User: The target is a RelE/StbE family mRNA interferase toxin, from a type II toxin-antitoxin system of the Parcubacteria group.

Target sequence: MIIRFTSKFRKAYKKMPKMVKIRAKEREKIFRKNPFDARLDTHKLHGKYKEYWAFTVVGQYRIMLAFSGKEFVDFINIGTHDIHK

Starting minibinder: GEEEEEEEEEEEERKDRLEDEVGNLGLRAGETGDESKLREYVSSLSKEDQKYLLEAMKEVPEEDKEQQTNPKDLEILLNATFIIIRVLKEFLQ

Predicted complex (target, then binder):
Amino acid sequence: MIIRFTSKFRKAYKKMPKMVKIRAKEREKIFRKNPFDARLDTHKLHGKYKEYWAFTVVGQYRIMLAFSGKEFVDFINIGTHDIHK
Amino acid sequence: GEEEEEEEEEEEERKDRLEDEVGNLGLRAGETGDESKLREYVSSLSKEDQKYLLEAMKEVPEEDKEQQTNPKDLEILLNATFIIIRVLKEFLQ
Repeated sequence: MIIRFTSKFRKAYKKMPKMVKIRAKEREKIFRKNPFDARLDTHKLHGKYKEYWAFTVVGQYRIMLAFSGKEFVDFINIGTHDIHK
Repeated sequence: GEEEEEEEEEEEERKDRLEDEVGNLGLRAGETGDESKLREYVSSLSKEDQKYLLEAMKEVPEEDKEQQTNPKDLEILLNATFIIIRVLKEFLQ
């Protein structure tokens, strides 16, 4: 599995609080081993984002992602629930 | 030269790992109420690394000053940071 980081994700990540960044790195390691690990609460989004998924970082912070074929996952955005709107 | 640049980059990566480890242990302590793994990790560090972490954890990113973070999320993040700072101060006394 190859994770790719979009420019939107990189810009959003740079703005995250330090502790969010620290937890996000740890959650990425979990995701690489098993995208559906229970700790992540990886779930499909609804509405206009129905082709996207999200997993929990800490509190209300989430990473939004898309599975692309069998090999690739794109990390699209990071932030609170507002990134789903 | 190149050897000095390489050593400087390795030291920066080592310090980044220190911050990551103490940060994750602080978050765990806040989530579980159990500080034992955090204390164990901090006790294994040199006083120089403990001092480095104390200063690193006290700094507030300027980009966070103007943001309105959800109060519950802010409480989680600040609590983890407070636990880390308190433990570091205890070992440095």

How does this design sit?

Reply: On binder helix 1, E19, D20 and E31 form salt bridges with target K18, K25 and R23, while N24 lies against E26 and L27 against M19 and R23. On helix 3, A56 makes a backbone hydrogen bond to target K18, and D64 rests on P17. On helix 4, L77 covers target P17, M19 and V20, and D73 meets G59, Q60 and Y61.

These structures and all outcomes are computed, not measured, with each effect coming from a comparison of predicted interfaces.

User: Would the binder bind better or worse after N24V?

Reply: Much worse, by prediction. N24 lies against target E26, whereas the variant has no reliable pose. A polar amide probably suits that charged neighbour better than a branched hydrocarbon does.

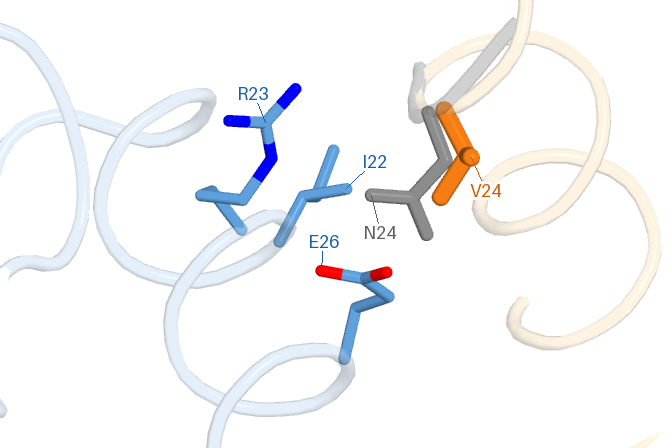
N24V overlaid on the earlier pose near target I22, R23 and E26, with the old side chain gray, the new one orange and target residues blue. The close-ups each come from a single predicted structure, whose polar contacts are dashed; the text counts only contacts that most of the models share.

User: Can the D73E variant out-bind the current lead?

Reply: No, it is predicted to fall short. D73 fits against the target's G59–Y61 stretch and hydrogen-bonds to the Q60 backbone. With glutamate the placement becomes uncertain. The charge is the same, so the extra length may be the trouble.

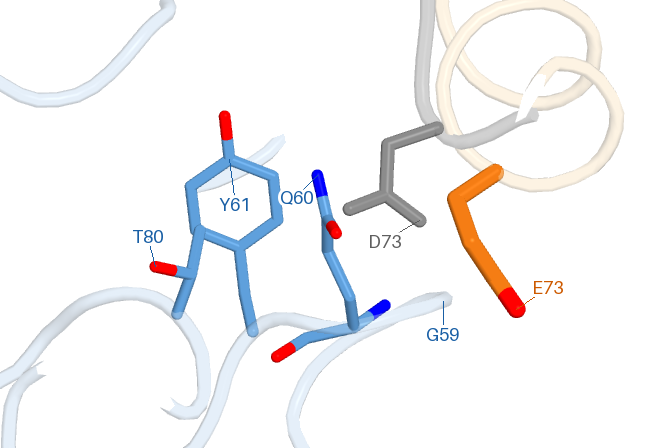
D73E with target G59, Q60, Y61 and T80.

User: Does E63P improve binding, or is it a liability?

Reply: Neither; it's predicted to be neutral. Neither residue keeps a steady hold on the target from this spot in helix 3, so E63 stays.

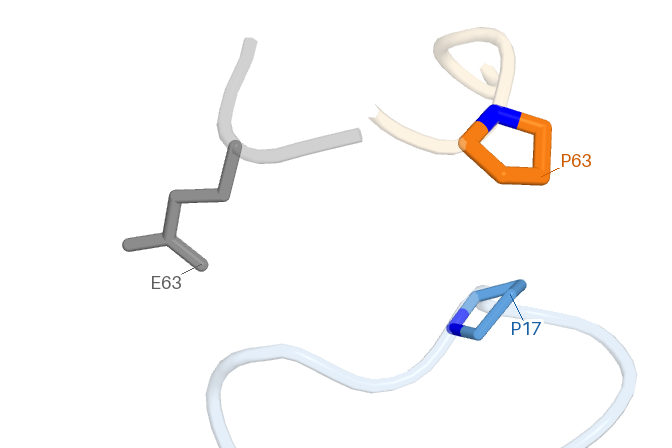
E63P near target P17, with the old binder overlaid on the new pose.

User: What happens to binding if we go with D20P/L27I?

Reply: Predicted binding gets far weaker, and no dependable pose emerges. Proline removes the charge that pairs with target K25 and may distort helix 1. Isoleucine reshapes the side chain lying on target M19 and R23. Either could be responsible.

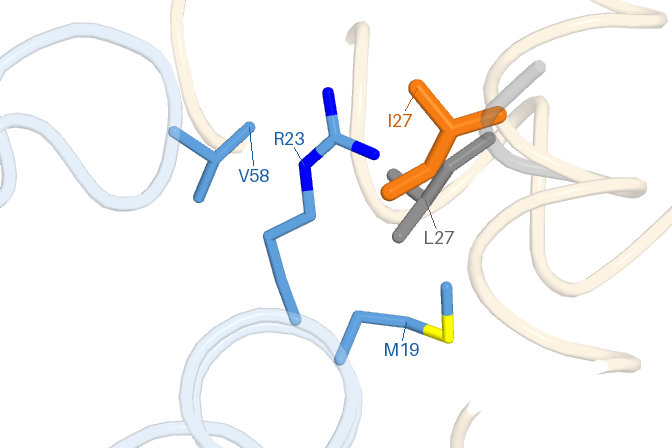
L27I with target M19, R23 and V58.

User: Is binding better or worse after D20V/A56V?

Reply: Worse, the prediction suggests, with the pose unresolved. Valine cannot keep D20's salt bridge to target K25, and extra bulk at binder position 56 might disturb its backbone bond to K18. The effects can't be separated.

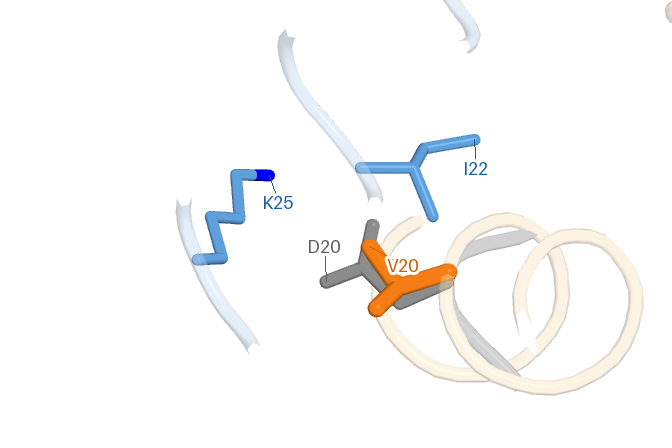
D20V overlaid on the earlier pose, near target I22 and K25.

User: Can A80I beat the current lead?

Reply: No, its expected binding is weaker. A80, on helix 4, only grazes target M19. Isoleucine could in principle extend that contact, but the variant has no clear pose, so perhaps room is limited.

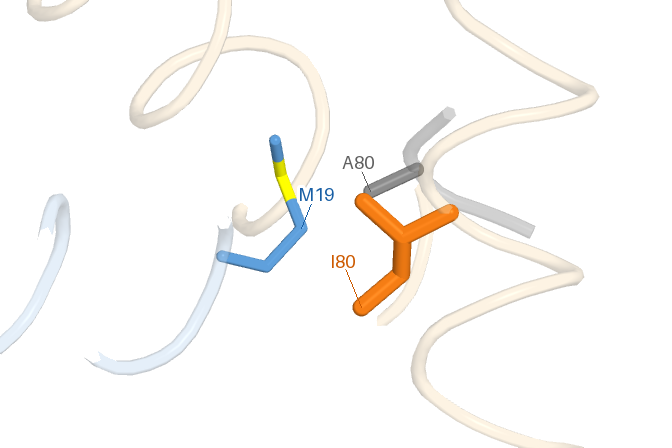
A80I beside target M19.

User: Is L77A an improvement or a liability?

Reply: It's a predicted liability. L77 covers the nonpolar patch of target P17, M19 and V20. Alanine is probably too short to do that, and the binder's placement becomes unclear.

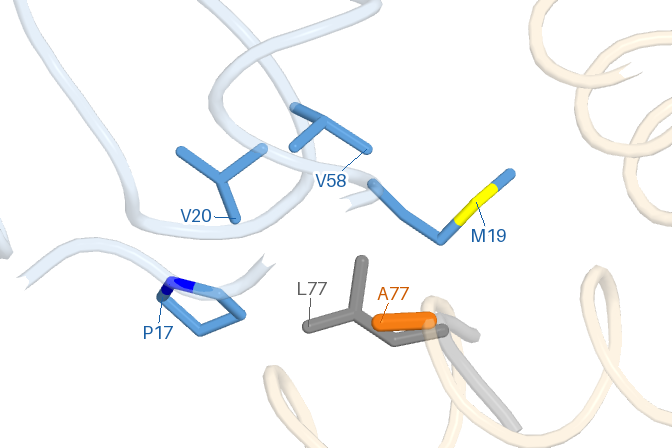
L77A with target P17, M19, V20 and V58.

User: What happens with Q67N/I84T?

Reply: Nothing really; modelled binding is roughly unchanged. The binder's loop residue 67 loses a faint touch on target K15, and T84 brushes M19 just as I84 does. Both look peripheral, and neither change is kept.

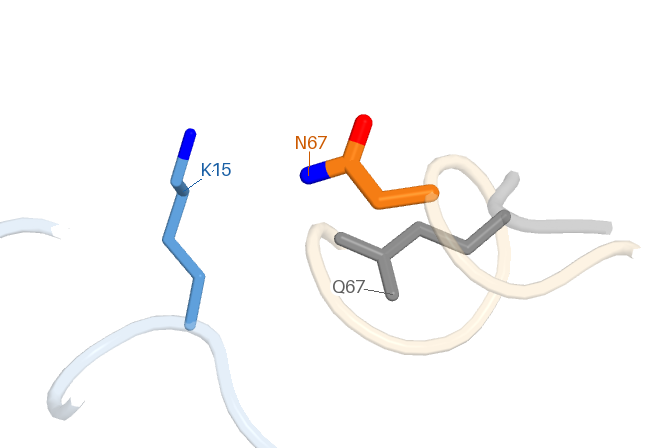
Q67N near target K15.

User: Would the binder do better or worse with D73T?

Reply: Better, by prediction, and this becomes the current lead. Like aspartate, threonine lies on target G59 and Y61 and hydrogen-bonds to the Q60 backbone. Binder N70 now takes over the packing against Q60, while L77 slips off P17. A compact, uncharged side chain may keep the hydrogen bond without the cost of partly burying a charge.

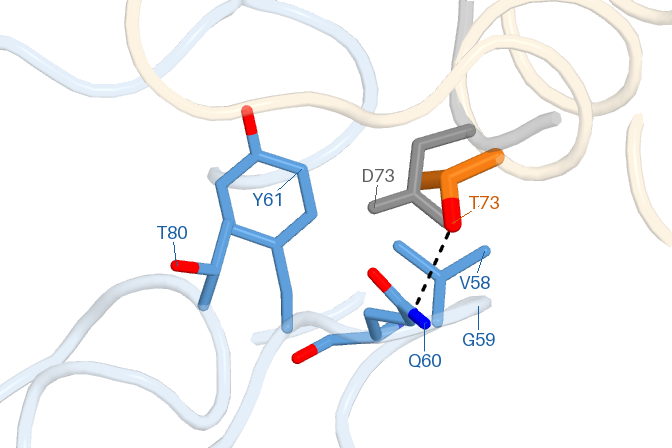
D73T with target V58, G59, Q60, Y61 and T80.

User: Can N70S/L77M out-bind this new lead?

Reply: No, it falls short in the prediction. Binder N70 packs against and hydrogen-bonds to target Q60, which serine hardly reaches. At position 77, leucine's contacts with target V20 and V58 give way to methionine's with P17 and M19. Either shift could cost binding.

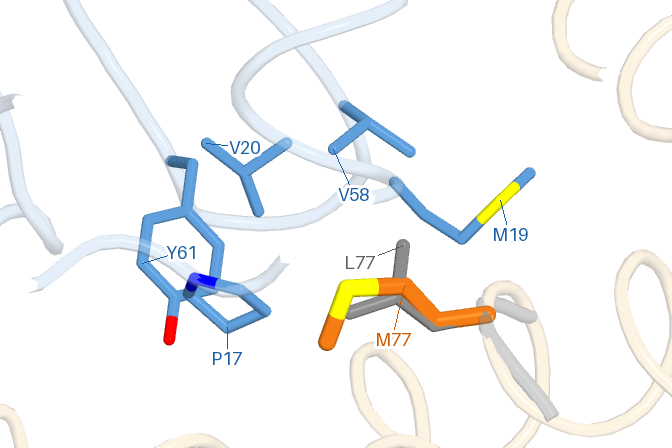
L77M with target P17, M19, V20, V58 and Y61.

User: Does N24V/L77M help or hurt?

Reply: It's predicted to hurt badly. V24 still touches target E26 but lacks asparagine's hydrogen bond to R23, and M77 again trades V20 and V58 for P17 and M19. Binder M57 also loses target K18, and T69 loses target Y61. Since N24V does poorly alone, it plausibly contributes here.

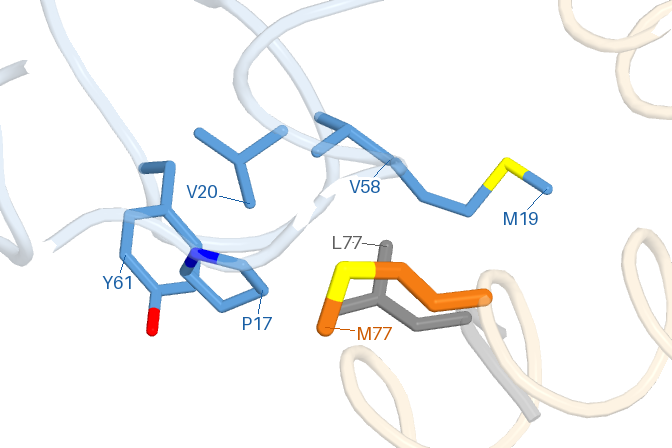
L77M, from N24V/L77M, with target P17, M19, V20, V58 and Y61.

User: What happens to binding with P61Y/N70S?

Reply: Predicted binding improves greatly, and both changes join D73T in the current lead. Binder position 61 has no steady target contact before or after, and S70 gives up the hydrogen bond to target Q60. The gains lie elsewhere in helix 3: V60 settles on target K18 and M19, and D64 on P17, although M57 leaves K18. Replacing proline may let that helix sit differently, but this pair alone can't establish the cause.

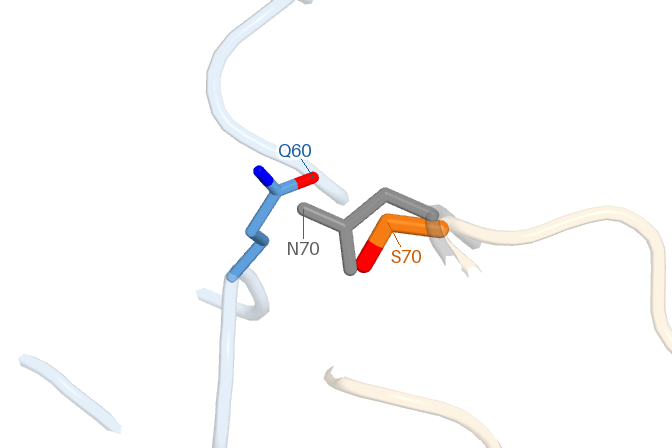
N70S beside target Q60.

User: On this lead, is binding better or worse after A80I?

Reply: Far worse, as modelled. Isoleucine only skims target M19, as alanine does. Meanwhile binder D64 loses its packing on target P17 and its hydrogen bonds to the K18 and M19 backbone. The added bulk seems to disturb helix 3 without earning any contact itself.

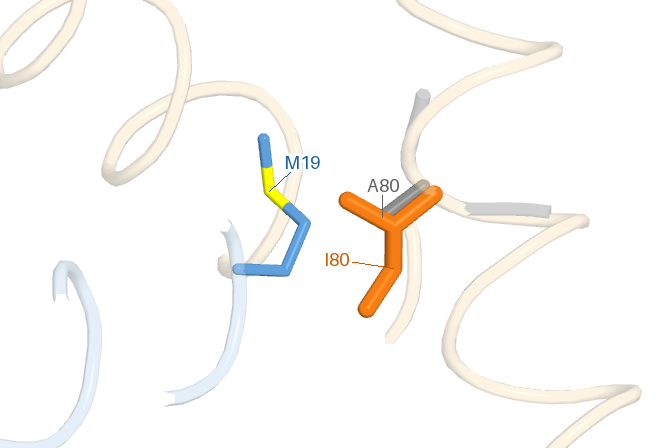
A80I next to target M19.

User: Can the reversal S70N out-bind the current lead?

Reply: No, it's a predicted tie, so S70 stays. Asparagine packs against target Q60 again and binder D64 gains K18, but T69 loses target Y61. With position 70 mattering so little, P61Y appears to explain the earlier large gain, and L77M is the likelier cost in N70S/L77M.

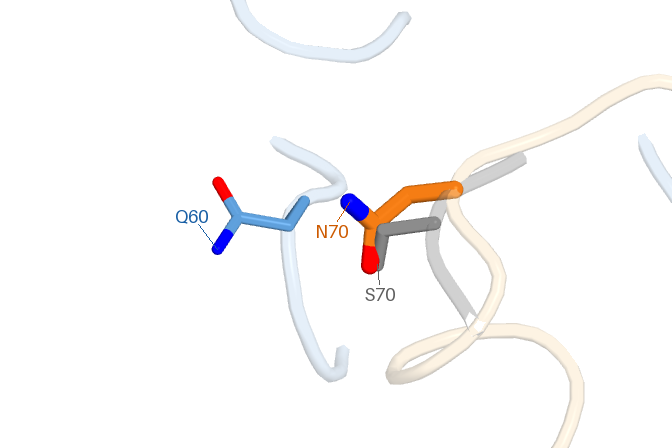
S70N beside target Q60.

User: Does T81W improve binding, or is it a liability?

Reply: It's a large predicted liability. T81, on helix 4, lightly touches target M19. Tryptophan finds no steady partner and the pose shifts, suggesting that the ring doesn't fit the original arrangement.

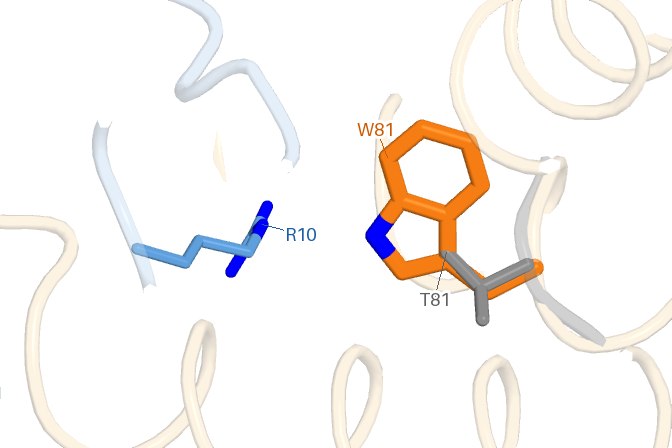
T81W with target R10, the old binder overlaid on the new pose.

User: What if we go with E31K/T81Y?

Reply: Computed binding gets far weaker, and the binder docks differently. K31 pairs with target E71 in place of E31's bridge to R23, and Y81 hydrogen-bonds to target R10 instead of brushing M19. Charge repulsion from R23, the bulky ring, or both could drive the move.

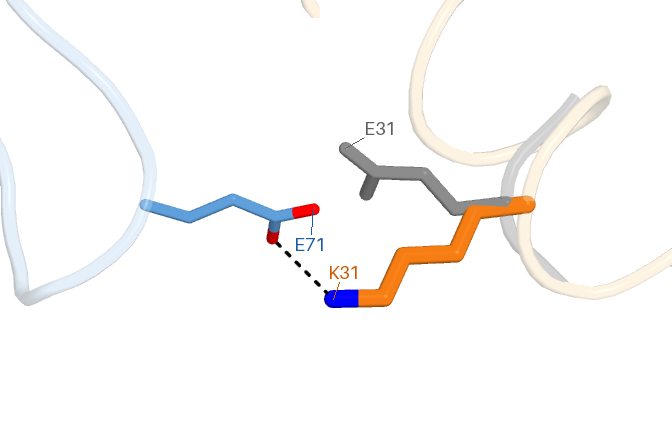
E31K with target E71, the old binder overlaid on the new pose.

User: Better or worse after D20F/E31K?

Reply: Much worse, by prediction, with no trustworthy pose. The pair removes the acids that bridge to target K25 and R23, which probably undermines the charge match along helix 1, though neither change is isolated.

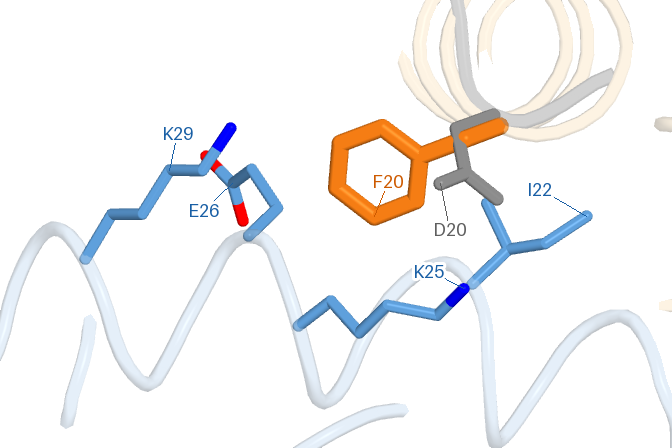
D20F overlaid on the earlier pose, near target I22, K25, E26 and K29.

User: Can L27D out-bind the current lead?

Reply: No, it is predicted to fall far short, and its placement is uncertain. L27 lies on target M19 and R23. Although aspartate might seem a partner for arginine, this position appears to need a nonpolar surface against the methionine and arginine's long stem.

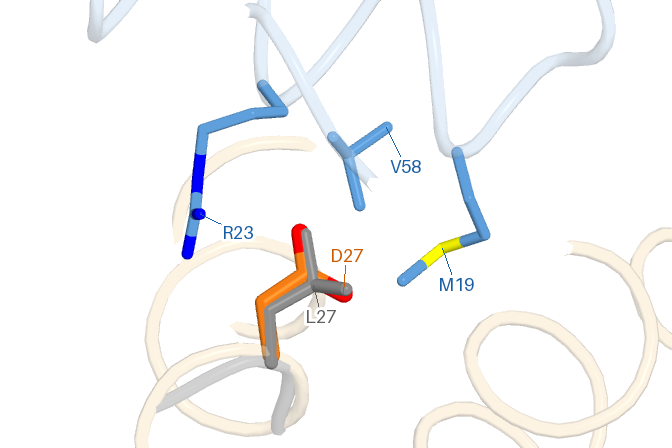
L27D overlaid on the earlier pose, near target M19, R23 and V58.

User: Which design comes out best overall?

Reply: The one carrying P61Y/N70S/D73T. Its modelled interface is confident, and it is predicted to bind far better than the start.

Its sequence: GEEEEEEEEEEEERKDRLEDEVGNLGLRAGETGDESKLREYVSSLSKEDQKYLLEAMKEVYEEDKEQQTSPKTLEILLNATFIIIRVLKEFLQ

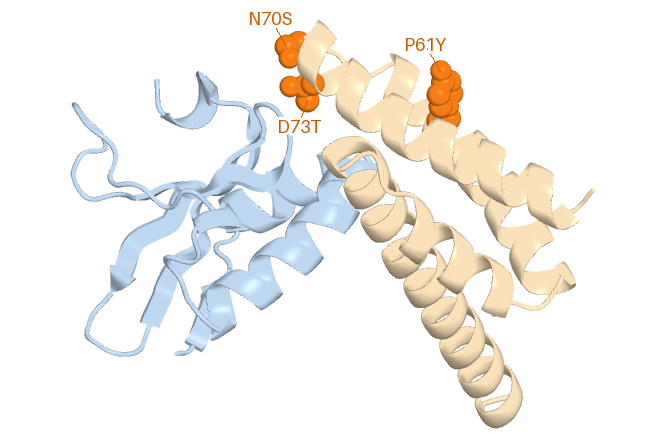
The final complex, with the target pale blue, the binder pale orange and side chains that differ from the start as orange spheres.

User: So what does this target want from a binder?

Reply: The predictions favor nonpolar cover around target M19, supplied by binder L27, V60 and L77, with L77 also reaching P17, V20 and V58. Alongside it, they favor keeping acidic E19, D20 and E31 opposite target K18, K25 and R23, and polar N24 beside E26.

At the target's G59–Y61 stretch they favor compact, neutral T73, bonded to the Q60 backbone, with binder T69 resting on target Y61. In helix 3 they favor tyrosine over proline at binder position 61, apparently an indirect effect, with D64 bonding to the target's K18 and M19 backbone. Binder positions 63, 67, 70 and 84 tolerate the changes tried.

They disfavor valine at binder position 24, aspartate at 27, glutamate at 73, alanine and probably methionine at 77, and added bulk at 80 or 81. Every variant that removes D20 or E31 also fares worse, though always alongside another change.